The target was an MPN domain-containing protein from Bacillaceae.

Target sequence: MKGERVVRIPKELLQMVITRCHQVLPYECCGLLSGKSMKEVLTNWELKNESTTRSQFLVSQSNVRETLRKIEEKEEKVLMIYHSHPTAPPFPSRQDILHHPDVNVLMFIISFLNGRIDYKCFEVSGNGFSEVILEVF

Starting minibinder sequence: ELYTFSEEELENLTLEDFKEIEILFVLNRRLLGFGNEEKFKNDPEFREKLREMFRRFVKEIRQ

Structure prediction before any mutation:
């Protein structure tokens, strides 16, 4: 049965992502996670959200381009796009689903709802999503 | 700070440019429409729509 997908993520890397997203509260944080295969995260690439409002992302094209260039230099590919939910649970909103690419890039969501740290990863397609299991090592 | 494709670059978009636009639009919550890598490679009409969507995105951000 191949309906359940697993991606491995290093504990120290995951902890740093969570810490950085916590530090920028109440603003949302975002970034990319890359690796050499679709099964394991190797590198985190935080992207500055330049929005002047708490409810919007604004990320410059130059920062995206520079980040993608660095990912290519490491011979990696983008596995996940992540963002935080400062006050919502770690599930995709309708807008998250509508705006996510249709292909192999996963959605990683970190939640700080009620001061609790929670996170989930999703494969998003069509009008829905399914959970991808993160194996922390 | 500037969104970086000139009109000449938009006429000659590479697959890497397409992937950059995909990620840029996700991060900035803009719809890409019905596009994917296969349509980018094989459908000139999609590539023209992509150019128009990018021009619109830049115009919206500058205002």
């Amino acid at each position: 049965m191949k309906g359940e997908r697993v991606v491995r993520i290093p504990k120290e890397l995951l902890q740093m992502v969570i810490t950085r997203c916590h530090q920028v509260l109440p603003y949302e944080c975002c970034g990319l996670l890359s690796g050499k295969s679709m099964k394991e995260v190797l590198t985190n690439w935080e992207l500055k959200n330049e929005s002047t409002t708490r409810s919007q992302f604004l990320v410059s094209q130059s920062n995206v381009r520079e980040t993608l260039r660095k990912i290519e230099e490491k011979e990696e590919k983008v596995l996940m796009i992540y963002h935080s939910h400062p006050t919502a649970p770690p599930f995709p909103s309708r807008q998250d689903i509508l705006h996510h690419p249709d292909v192999n890039v996963l959605m990683f969501i970190i939640s700080f709802l009620n001061g609790r740290i929670d996170y989930k990863c999703f494969e998003v397609s069509g009008n829905g999503f399914s959970e991808v299991i993160l194996e922390v090592f | 700070e500037l969104y970086t494709f000139s009109e000449e670059e938009l006429e000659n978009l590479t697959l890497e440019d397409f992937k950059e636009i995909e990620i840029l639009f996700v991060l900035n919550r803009r719809l890409l429409g019905f596009g994917n890598e296969e349509k980018f490679k094989n459908d000139p009409e999609f590539r023209e729509k992509l150019r128009e969507m990018f021009r619109r995105f830049v115009k919206e951000i500058r205002q």

All structures and effects on binding were computed rather than measured.

## Step 1: Leu24 and Arg29

Changing binder Leu24 to Pro and Arg29 to His greatly reduced predicted binding. Leu24, in helix 2, had packed against target Gln61, while loop residue Arg29 had formed salt bridges with target Glu28 and Asp96. The variant could not be placed reliably. Proline may have distorted the helix, and mostly neutral histidine would replace arginine's charge poorly, but the two effects were not separated.

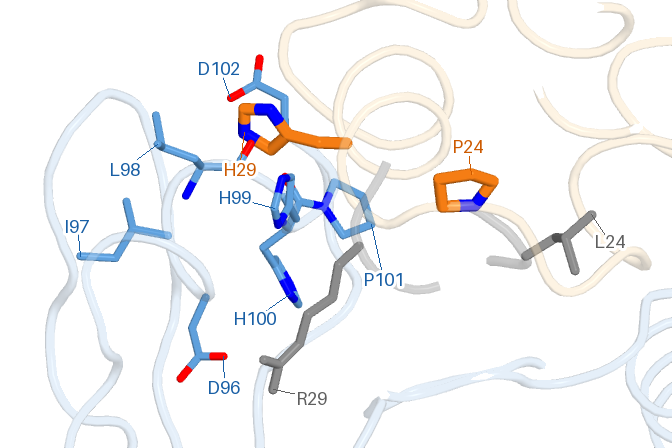
Leu24 to Pro and Arg29 to His, overlaid on the earlier pose near target Asp96 and His99, with old side chains gray, new ones orange and target residues blue. The close-ups each come from a single predicted structure, whose polar contacts are dashed; the text counts only contacts that most of the models share.

## Step 2: Phe54

Phe54 to Gln scored below the starting design. The phenylalanine, in helix 4, had rested against target Gln61, and the variant's binding position was uncertain. A flexible amide probably could not replace the ring's packing.

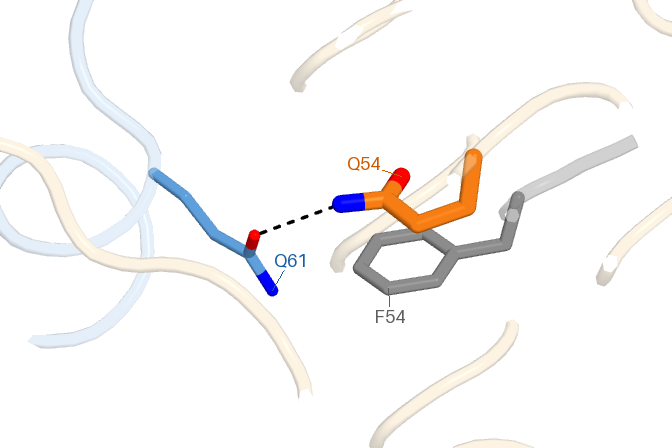
Phe54 to Gln beside target Gln61.

## Step 3: Leu27

With Leu27 to Pro, predicted binding was far weaker. Leu27 had contacted a hydrophobic patch of target Cys30, Leu47, Val59 and Ile81, and no dependable complex emerged without it. Proline likely both removed this packing and disturbed helix 2.

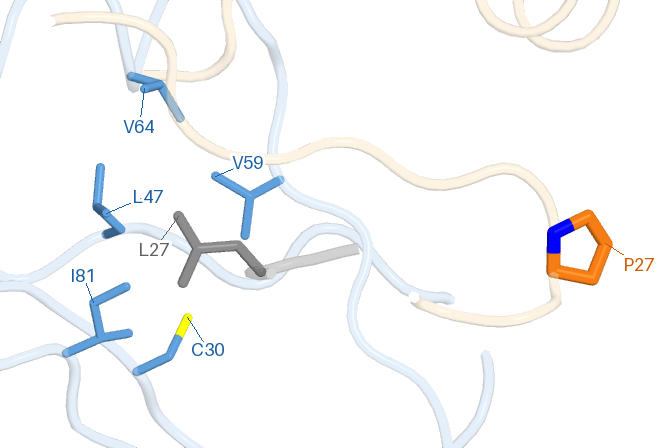
Leu27 to Pro, overlaid on the earlier pose among target Cys30, Leu47, Val59 and Ile81.

## Step 4: Tyr3 and Phe5

Tyr3 to Trp with Phe5 to Gln had a negative predicted effect. In the binder's N-terminal loop, Tyr3 had only grazed target Leu58 and Gln61, whereas Phe5 had packed against that glutamine. Lost aromatic packing or added bulk could have contributed, but the variant's placement was too uncertain to tell.

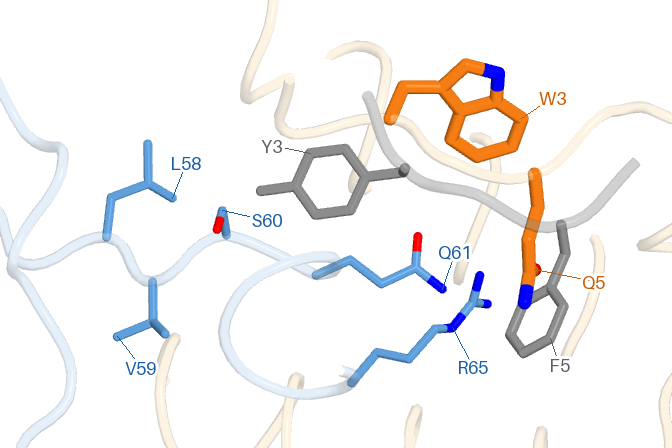
Tyr3 to Trp and Phe5 to Gln near target Leu58, Gln61 and Arg65.

## Step 5: Glu20 and Asn28

Glu20 to Ala with Asn28 to Ile scored far below the start. From helix 2, Glu20 had formed a salt bridge with target Arg65 and a hydrogen bond with target Gln61, while Asn28 had hydrogen-bonded to the backbone of target Val59. Neither new side chain can make such bonds, which may explain why no reliable pose was found.

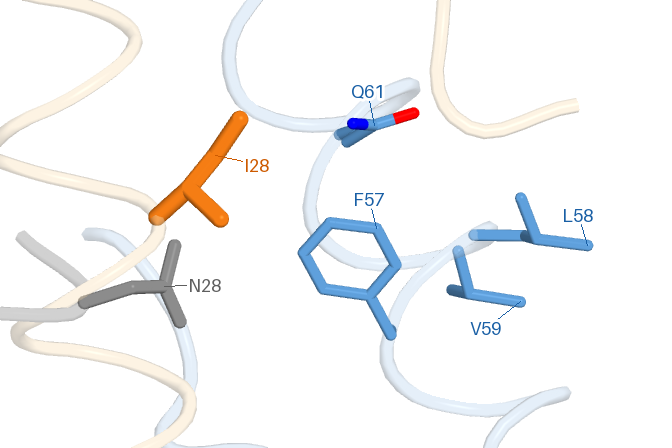
Asn28 to Ile near target Leu58 and Val59.

## Step 6: Asn28

Asn28 to Glu alone sharply reduced predicted binding and left the docking uncertain. Asparagine had packed against target Leu58 while bonding to the neighbouring backbone. Glutamate is longer, charged and unable to donate a side-chain hydrogen bond, any of which could have spoiled that fit.

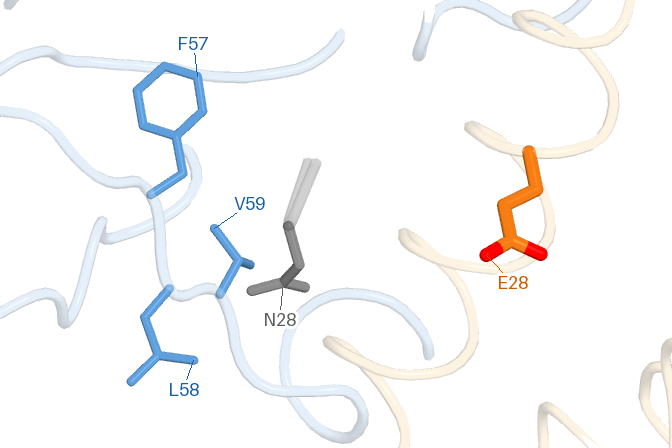
Asn28 to Glu, overlaid on the earlier pose beside target Phe57, Leu58 and Val59.

## Step 7: Phe54

Phe54 to Tyr improved predicted binding, and the variant replaced the start as the running best. The ring still packed against target Gln61 and now also hydrogen-bonded to it. Elsewhere, binder Tyr3 gained contact with target Arg65, and binder Thr4 lost a backbone hydrogen bond to target Gln61. Together with step 2, this suggested that a polar group helped when the ring was retained.

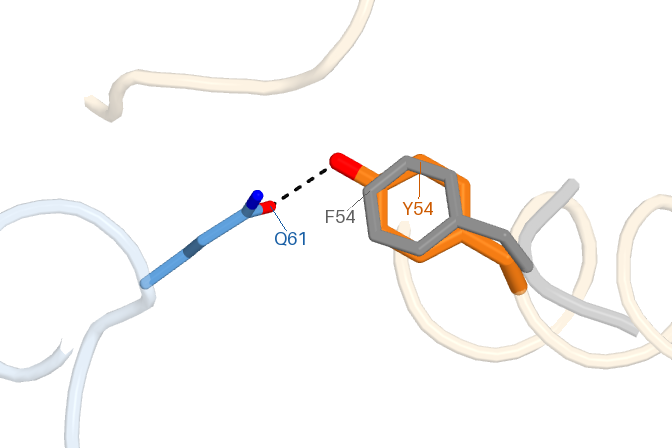
Phe54 to Tyr beside target Gln61.

## Step 8: Glu20

Predicted binding was much weaker after Glu20 to Asn, and no trustworthy complex was obtained. The shorter, neutral asparagine could not preserve the salt bridge to target Arg65, a likely cause of the decline.

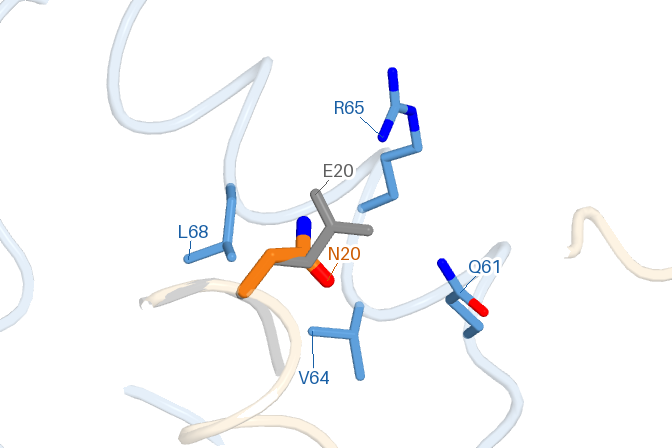
Glu20 to Asn near target Gln61, Arg65 and Leu68.

## Step 9: Glu22 and Phe57

Glu22 to Met with Phe57 to Tyr scored above the running best, and both substitutions were carried forward. Position 22, in helix 2, contacted target Pro101 before and after, and methionine may have suited that nonpolar ring better. Position 57, in helix 4, stayed peripheral, brushing target Leu58 and now Val59. Neither substitution could be credited alone.

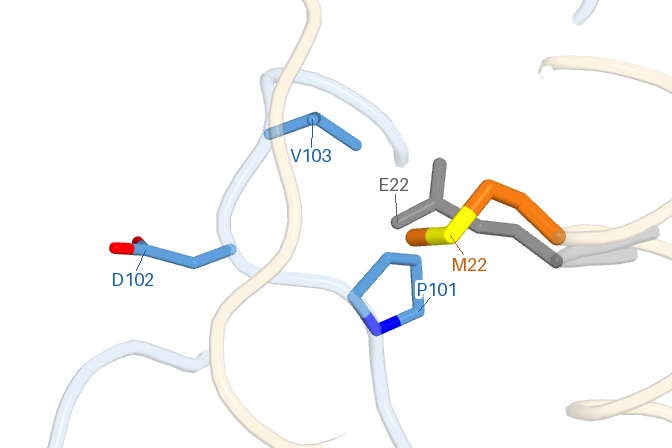
Glu22 to Met beside target Pro101, Asp102 and Val103.

## Step 10: Glu20

Glu20 to Tyr had a strongly negative predicted effect. Tyrosine kept the hydrogen bond to target Gln61 and the packing against target Arg65 and Leu68, and also reached target Val64. The salt bridge was lost, however, suggesting that extra packing could not make up for the charge.

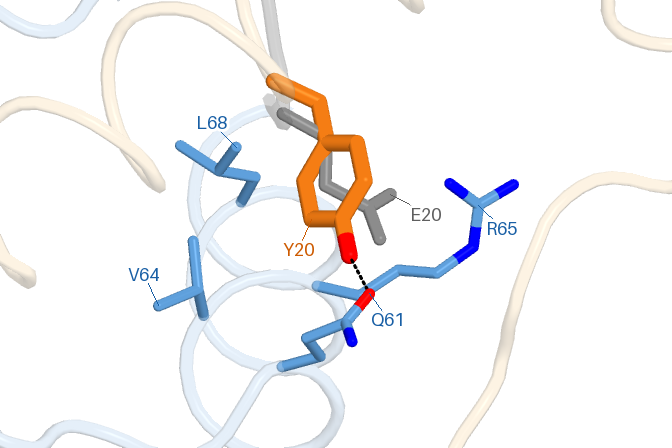
Glu20 to Tyr among target Gln61, Val64, Arg65 and Leu68.

## Step 11: Asn28 and Arg30

Combining Asn28 to His with Arg30 to Tyr weakened predicted binding. Histidine preserved both the packing and the hydrogen bond to the target Val59 backbone, and loop position 30 remained in marginal contact with target His99. Binder Leu31 lost its packing against target Leu98, but the contacts otherwise offered little explanation.

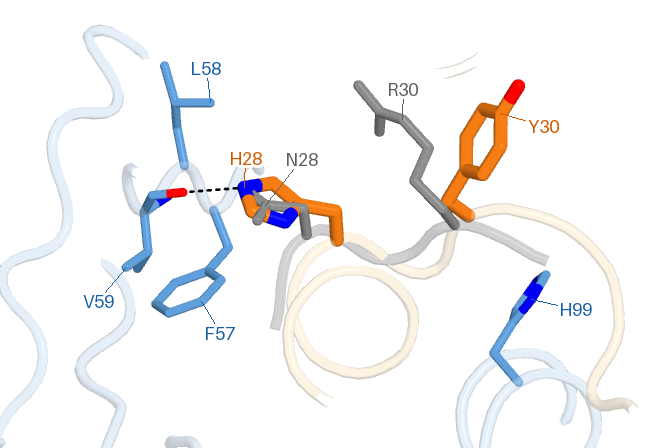
Asn28 to His and Arg30 to Tyr with target Leu58, Val59 and His99.

## Step 12: Val26

Predicted binding was stronger with Val26 to Ala, which was kept in the running best. Valine, in helix 2, had touched target Ile81 and Pro101, whereas alanine reached only the proline. Binder Ile23, Leu27 and Leu31 also lost some packing, but the backbone of binder Arg29 gained a hydrogen bond to target His99. The smaller side chain may have let the adjoining loop settle more favorably.

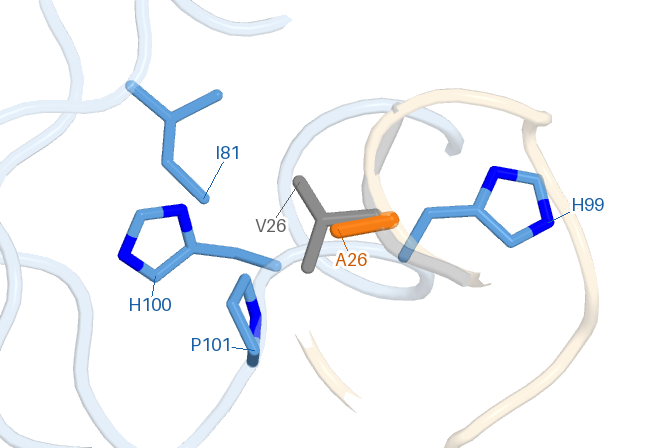
Val26 to Ala near target Ile81, His99 and Pro101.

## Step 13: Leu31

Leu31 to Phe left predicted binding essentially unchanged and was not retained. Leucine had only skimmed target His99, while phenylalanine packed against target Leu98 and His99. Added contact from this loop position brought no evident benefit.

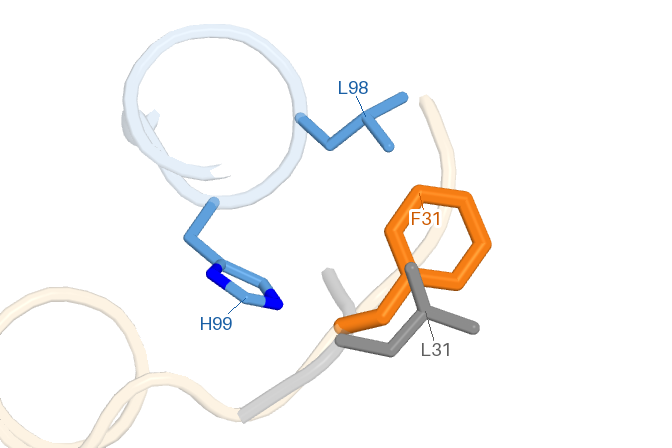
Leu31 to Phe beside target Leu98 and His99.

## Step 14: Glu20

Glu20 to Pro scored far below the running best, with no well-defined binding mode. It removed the carboxylate that had engaged target Arg65 and Gln61, and may also have bent helix 2.

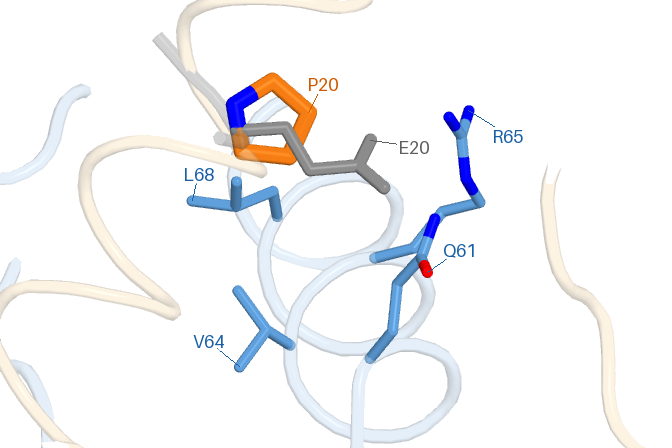
Glu20 to Pro near target Gln61, Arg65 and Leu68.

## Step 15: Asn28

Asn28 to Phe greatly weakened predicted binding. The ring packed against target Leu58 and Val59, but the hydrogen bond to the latter's backbone disappeared. That bond apparently outweighed both the new packing and the contacts gained by binder Tyr3 and Leu27.

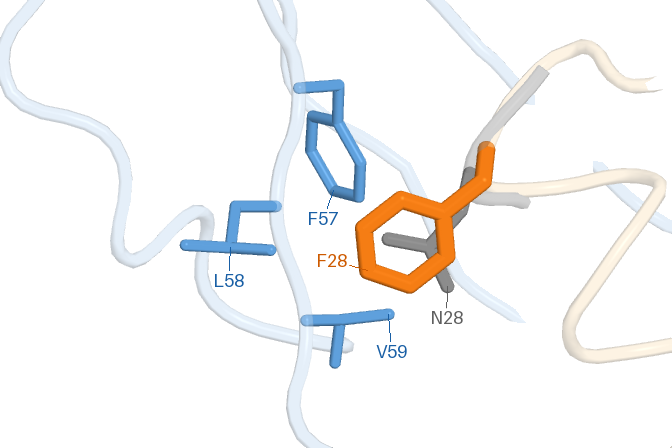
Asn28 to Phe beside target Phe57, Leu58 and Val59.

## Step 16: Met22 and Arg29

The predicted effect of Met22 to Glu with Arg29 to Pro was large and negative. Glu22 kept contact with target Pro101, trading packing against target Val103 for a hydrogen bond to the target Asp102 backbone. Pro29 kept the backbone hydrogen bond to target His99 but lost the packing there and the salt bridge to target Glu28. Losing arginine was a plausible cause, though not an isolated one.

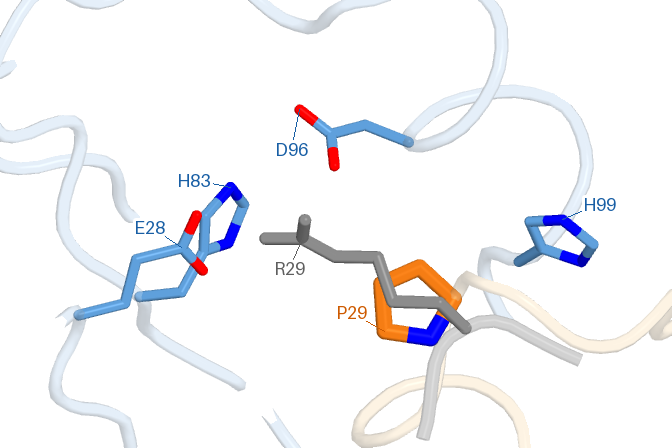
Arg29 to Pro near target Glu28, Asp96 and His99.

## Step 17: Ala26 and Leu32

Predicted binding was much reduced by Ala26 to Leu with Leu32 to Glu. Leu26 reached target His100 and Val105 as well as Pro101, while loop position 32 lost its faint contact with target Leu98 and His99. Crowding at position 26 would be consistent with step 12, but the new charge could also have been responsible.

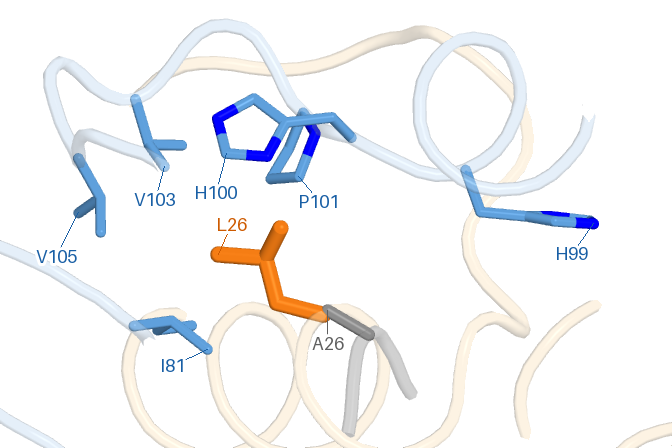
Ala26 to Leu among target His100, Pro101 and Val105.

## Step 18: Asn28 and Gly35

Asn28 to Leu with Gly35 to Lys scored far below the running best and could not be docked with confidence. Leucine, though similar to asparagine in size, has no side-chain group to bond with the target Val59 backbone. Replacing Gly35, which had lain near target Asp102, may also have restricted the binder's loop.

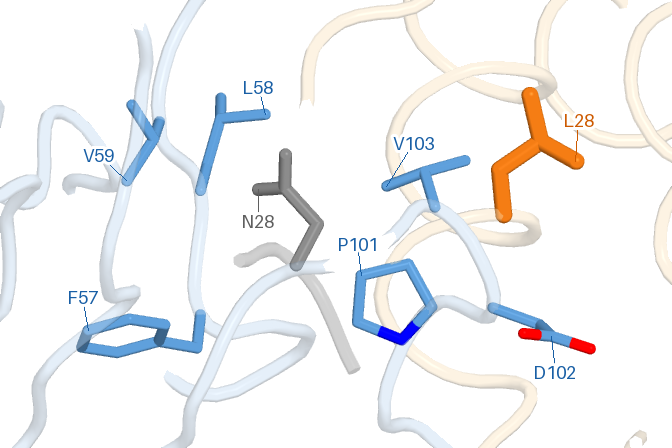
Asn28 to Leu, overlaid on the earlier pose with target Leu58, Val59 and Asp102.

## Final design

The overall best was the step 12 variant, carrying Glu22 to Met, Val26 to Ala, Phe54 to Tyr and Phe57 to Tyr. Its predicted binding was far stronger than that of the start, and its interface was modelled with confidence.

Final sequence: ELYTFSEEELENLTLEDFKEIMILFALNRRLLGFGNEEKFKNDPEFREKLREMYRRYVKEIRQ

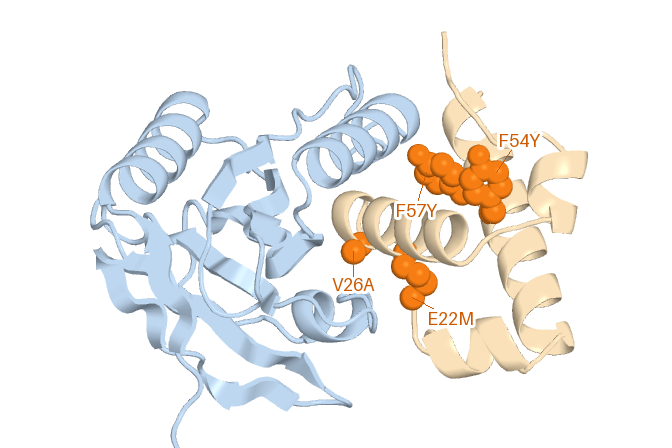
The final complex, with the target pale blue, the binder pale orange and side chains that differ from the start as orange spheres.

## What the predictions favored

Binder helix 2 carried most of the interface, and the clearest preferences were polar: glutamate at position 20, paired with target Arg65 and Gln61, and asparagine at position 28, bonded to the target Val59 backbone. In helix 4, the predictions favored tyrosine at position 54, offering target Gln61 both a ring and a hydrogen bond. Small alanine was preferred at binder position 26, beside target Pro101.

Other preferences were less certain. Binder Leu27, against target Cys30 and Val59, was compared only with proline. Binder Arg29, paired with target Glu28, and binder Met22, against target Pro101 and Val103, were varied only alongside other substitutions.

The predictions argued against proline in helix 2, against removing the charge at binder position 20 or probably 29, and against trading the polar interactions of positions 20 and 28 for more packing.